User: The target is a bacterial thioredoxin, and the site includes the loop carrying its redox-active cysteines. The binder is an antibody Fv.

Target: MAIEVTNDSFQETLGANDLVLVDFWAPWCGPCKAMLPRLEELSTKVEGKAVVAKCNVDESPAPAQQYGVRSIPTLILFKKGQAVEQWVGVQEVATLEEKILSHSA

Starting design: VH: EVQLVQSGRGLVRPGGSLRLSCAASGFTFSKYLMSWVRQGPGMGLEWVSTISASQLFTYYVDSVKGRFTISRDNSKDTLFLHMTSLRAEDTAVYYCAKTEEKDGELLGMDSWGQGTLVTVSS VL: DIVMTQSPSTLSASVGDRVTITCRASQSVGDDLAWYQQKPGKAPKLLMYKASTLQTGVPSRFSGSGSGTEFTLTISSLQTDDFATYYCQKYDGIPFTFGPGTKVEIK

How do they meet?

Advisor: Every structure and effect described here is computed, with no binding measurements behind it. HC and LC mark the binder's heavy and light chains, each numbered sequentially.

Target Trp28 is surrounded by HC Leu33, Ser52, Phe57, Tyr59 and Leu106 and by LC Ile94 and Phe96. Target Lys33 forms a salt bridge with LC Asp32. Each mutant is built on and compared with the reference, the best design so far.

User: Is the mutant with HC L56Y, HC L106I and LC G93K predicted to bind more strongly or more weakly than the starting reference?

Advisor: Far more weakly, so it is dropped. HC Tyr56 keeps leucine's contact with target Gln65 and adds target Arg70. HC Ile106 still meets target Pro27 and Trp28, and LC Lys93 rests against target Gly30, which glycine only grazes. These contacts neither explain the loss nor single out one mutation.

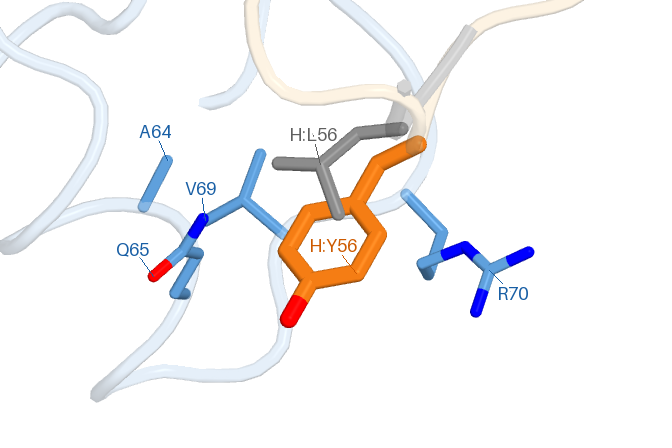
HC L56Y, with the old side chain gray, the new one orange, and target Ala64, Gln65, Val69 and Arg70 blue. In every panel, a dashed line is a polar contact in that particular model; only those that persist from model to model count as bonds in the text.

User: Is HC G104Y likely to make the binder stickier?

Advisor: No, predicted binding is about the same, and the reference stands. Glycine only skims target Trp25, Pro27, Asn56 and Glu59. Tyrosine lies against all but the proline, yet covering more surface brings no evident benefit.

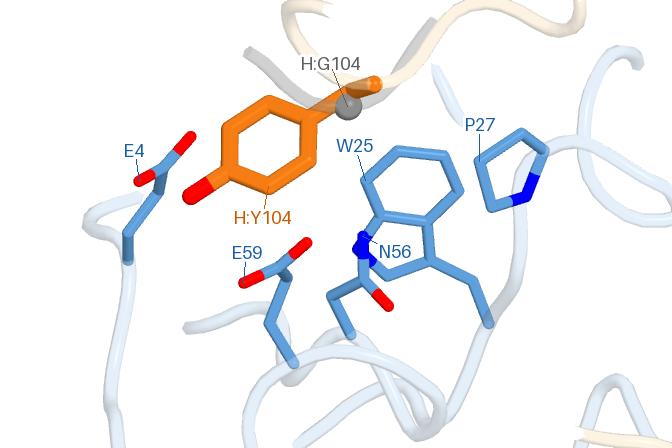
HC G104Y beside target Trp25, Pro27, Asn56 and Glu59.

User: If we make HC G104D, do we lose affinity?

Advisor: No, we gain predicted affinity, and this becomes the reference. Where glycine makes little contact, aspartate sits against target Trp25 and hydrogen-bonds to target Asn56. That bond, which tyrosine lacks, may outweigh the like charge of nearby target Glu4.

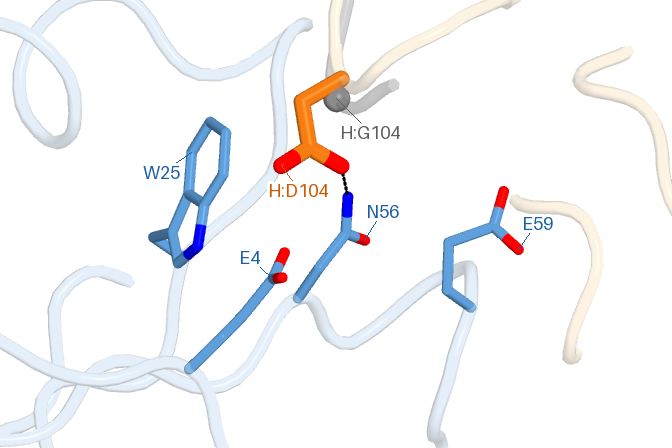
HC G104D beside target Glu4, Trp25, Asn56 and Glu59.

User: Is the predicted effect of LC G93V on affinity positive, negative or null?

Advisor: Negative, so glycine stays. It brushes target Trp28, Cys29 and Gly30, whereas valine presses on target Trp28, Gly30 and Lys33. HC Ala53 gains contact with target Asp58, but the salt bridge between LC Asp32 and target Lys33 disappears. The branched, nonpolar side chain may disturb the lysine's position.

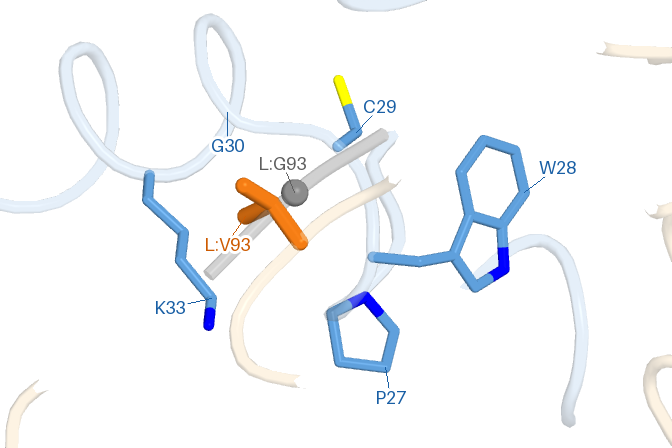
LC G93V beside target Trp28, Gly30 and Lys33.

User: Which better describes the LC I94W mutant, a stronger or a weaker binder than the reference?

Advisor: A far weaker one in the predictions, so it is set aside. Tryptophan still touches target Trp28 but loses isoleucine's backbone-to-backbone hydrogen bond with it. The backbone hydrogen bond from LC Asp92 to target Lys33 also goes, suggesting that the bulky ring displaces the CDR-L3 loop.

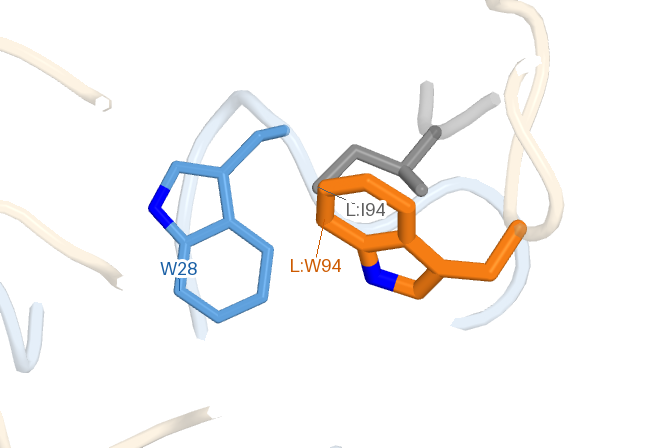
LC I94W beside target Trp28.

User: Are HC S52A, L56R and L106R together likely to make the binder stickier?

Advisor: No, it is predicted to be far less sticky, and none is kept. In the reference, HC Ser52 touches target Trp28, HC Leu56 meets target Gln65, and HC Leu106 covers target Pro27 and Trp28. The mutant cannot be placed reliably, so its contacts are unknown. Arginine may suit that nonpolar proline and tryptophan poorly, but no mutation can be blamed individually.

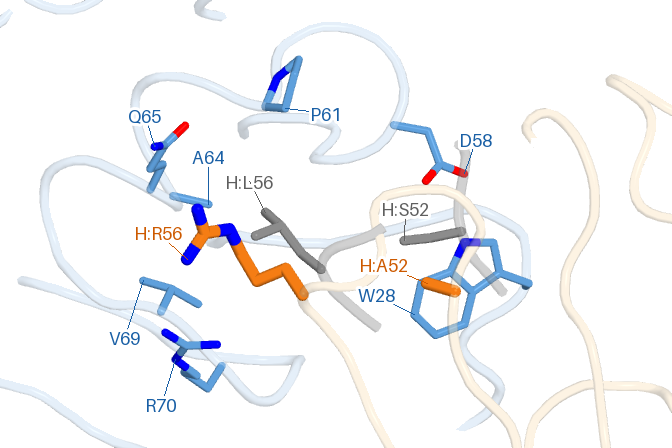
HC L56R and S52A, with target Trp28, Pro61, Gln65 and Arg70.

User: Does LC D92M cost us affinity?

Advisor: Yes, predicted affinity falls, so aspartate stays. Its backbone hydrogen-bonds to target Lys33, while methionine finds no lasting contact. HC Ala53 gains contact with target Asp58 without making up the loss. Aspartate may help by holding the loop in shape or by keeping negative charge near the lysine.

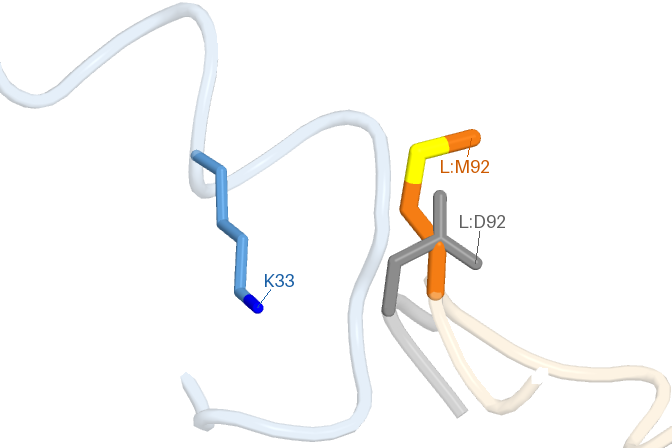
LC D92M with target Lys33.

User: Is the effect of HC F57N expected to be positive, negative or null?

Advisor: Roughly null, and the reference keeps phenylalanine. Its ring spans target Trp28, Val57, Arg70, Ser71 and Ile72. Asparagine still meets target Trp28 and hydrogen-bonds to the backbone of target Arg70, a residue HC Leu56 now touches too. These new interactions plausibly offset the lost packing.

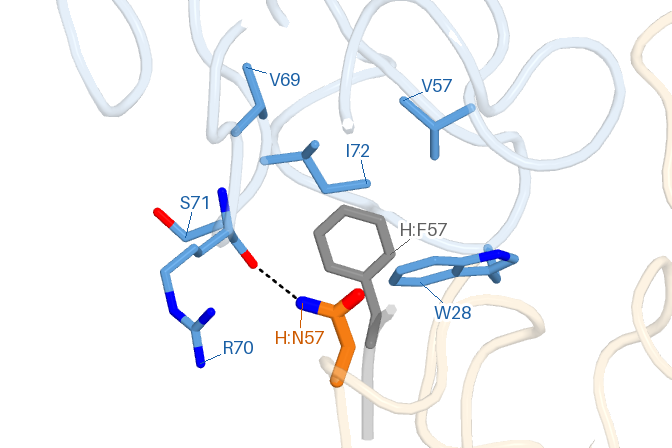
HC F57N beside target Trp28, Val57, Arg70, Ser71 and Ile72.

User: Is the HC L106P mutant modelled as a stronger binder or a weaker one?

Advisor: A much weaker one, so leucine remains. Proline also touches target Pro27 and Trp28, but LC Phe96 loses its contact with that tryptophan. HC Asp104 also leaves target Glu4 and replaces HC Glu101 near target Glu59. Proline's constrained backbone may reshape CDR-H3 and unsettle its neighbours.

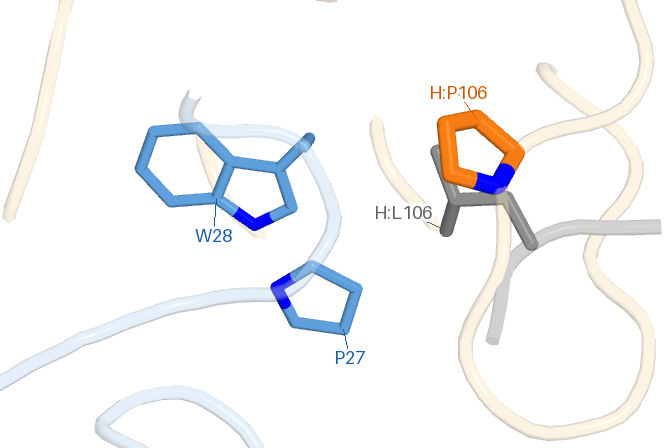
HC L106P beside target Pro27 and Trp28.

User: Is LC F96T likely to make the binder stickier?

Advisor: No, it is expected to be less sticky and is not kept. Phenylalanine lies against target Trp28, while threonine has no stable target contact, probably because it is too short. A new contact between HC Ala53 and target Asp58 does not compensate.

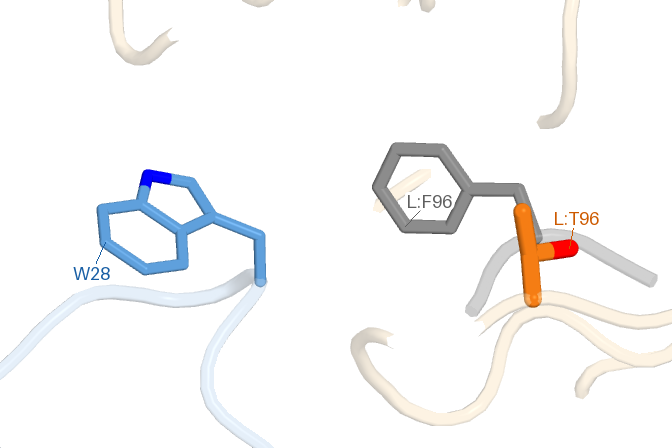
LC F96T with target Trp28.

User: If we make LC G93D, do we lose affinity?

Advisor: No, predicted affinity rises, and the mutation joins HC G104D in the reference. Aspartate turns glycine's glancing contact with target Gly30 into packing and a hydrogen bond to its backbone. Valine's side chain cannot form that bond, which may explain the difference. Elsewhere, HC Ala53 meets target Asp58. The gain comes even though HC Asp104 nears the like-charged target Glu59, and LC Ile94 and Phe96 lose their contacts with target Trp28.

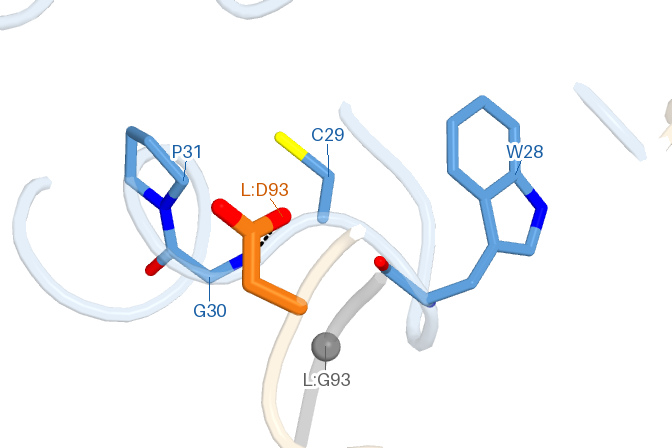
LC G93D beside target Trp28, Cys29, Gly30 and Pro31.

User: Is the computed effect of HC S52T on affinity positive, negative or null?

Advisor: Negative, so the reference stands. Serine and threonine both touch target Trp28. LC Ile94 and Phe96 regain contact with that tryptophan, and HC Glu101 hydrogen-bonds to target Asn56. Meanwhile, HC Ala53 leaves target Asp58, and HC Asp104 leaves target Glu59. These shifts do not clearly explain the decline.

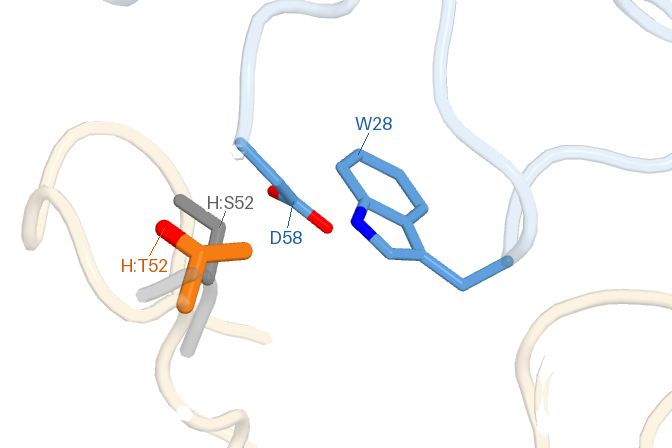
HC S52T with target Trp28 and Asp58.

User: Which better describes the LC D32P mutant, stronger or weaker?

Advisor: Weaker, by prediction, and it is dropped. Aspartate forms a salt bridge with target Lys33, whereas the uncharged proline makes no persistent target contact. Losing that charge pair is the likely cause.

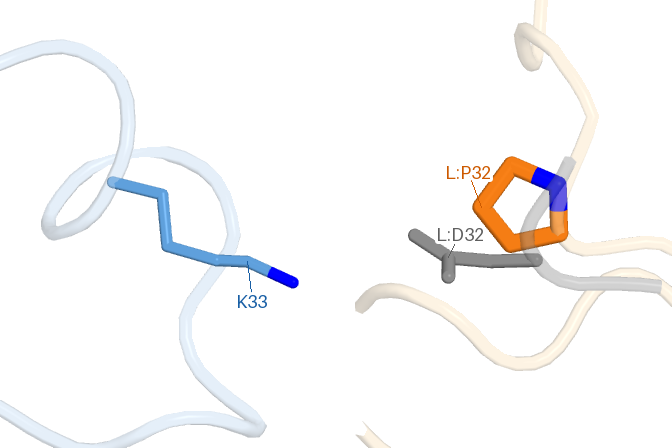
LC D32P with target Lys33.

User: Would HC E105D make the binder stickier?

Advisor: No, modelled binding is essentially unchanged, so glutamate stays. It only grazes target Pro27, while aspartate forms a salt bridge with target Lys33. HC Glu101 also withdraws from target Pro27 and Glu59. The lysine already has an acidic partner, so another may add little.

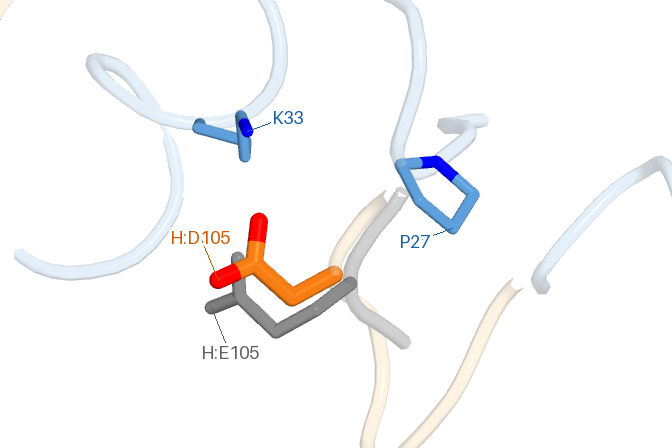
HC E105D with target Pro27 and Lys33.

User: If we combine HC S52T, HC Y59M and LC D32E, do we lose affinity?

Advisor: No, a gain is predicted, and this becomes the reference. HC Thr52 and Met59 touch target Trp28 as their predecessors do, and LC Glu32 preserves the salt bridge with target Lys33. HC Leu56 adds contact with target Pro61, while HC Glu101 hydrogen-bonds to target Asn56 and meets target Asp58. HC Leu33, Ala53 and Asp104 draw away from target Trp28, Asp58 and Glu59, respectively.

Since HC S52T alone is unfavorable, the gain presumably comes from one or both of the other mutations, or from the combination.

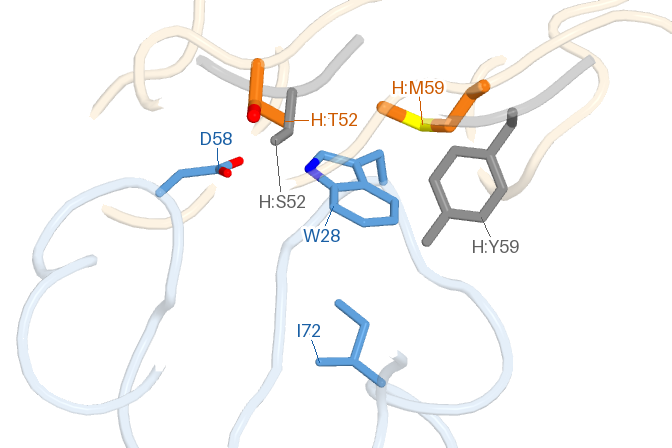
HC S52T and Y59M with target Trp28, Asp58 and Ile72.

User: Which design is best overall?

Advisor: The one carrying HC S52T, Y59M and G104D with LC D32E and G93D. It is predicted to bind far better than the start, and its interface is modelled with confidence.

Final design: VH: EVQLVQSGRGLVRPGGSLRLSCAASGFTFSKYLMSWVRQGPGMGLEWVSTITASQLFTMYVDSVKGRFTISRDNSKDTLFLHMTSLRAEDTAVYYCAKTEEKDDELLGMDSWGQGTLVTVSS VL: DIVMTQSPSTLSASVGDRVTITCRASQSVGDELAWYQQKPGKAPKLLMYKASTLQTGVPSRFSGSGSGTEFTLTISSLQTDDFATYYCQKYDDIPFTFGPGTKVEIK

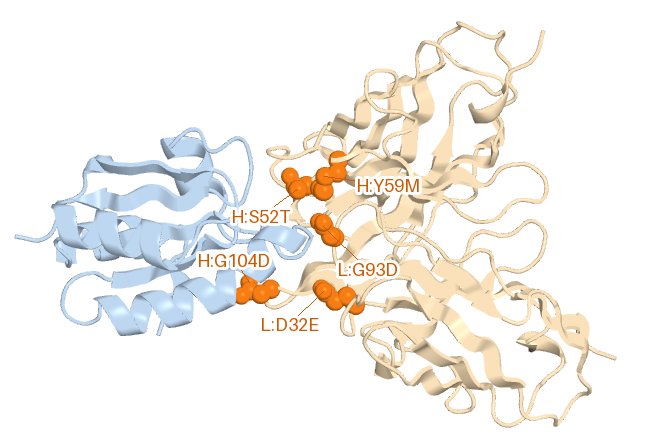
The final complex, with the target pale blue, the binder pale orange and the side chains that differ from the start as orange spheres.

User: What does this target want from a binder?

Advisor: The predictions favor a largely nonpolar cradle for target Trp28, including HC Phe57, Met59 and Leu106 and LC Phe96, although a hydrogen-bonding asparagine does about as well at HC 57. Around target Lys33, they favor an acidic side chain at LC 32 and keeping LC Asp92.

They also favor short hydrogen-bonding side chains over added bulk at two positions: aspartate at HC 104 for target Asn56, and aspartate at LC 93 for the backbone of target Gly30.

They disfavor proline at HC 106 or LC 32, methionine at LC 92, valine at LC 93, tryptophan at LC 94 and threonine at LC 96. Several of these keep local contacts while neighbouring ones are lost, so judge each mutation across the whole interface.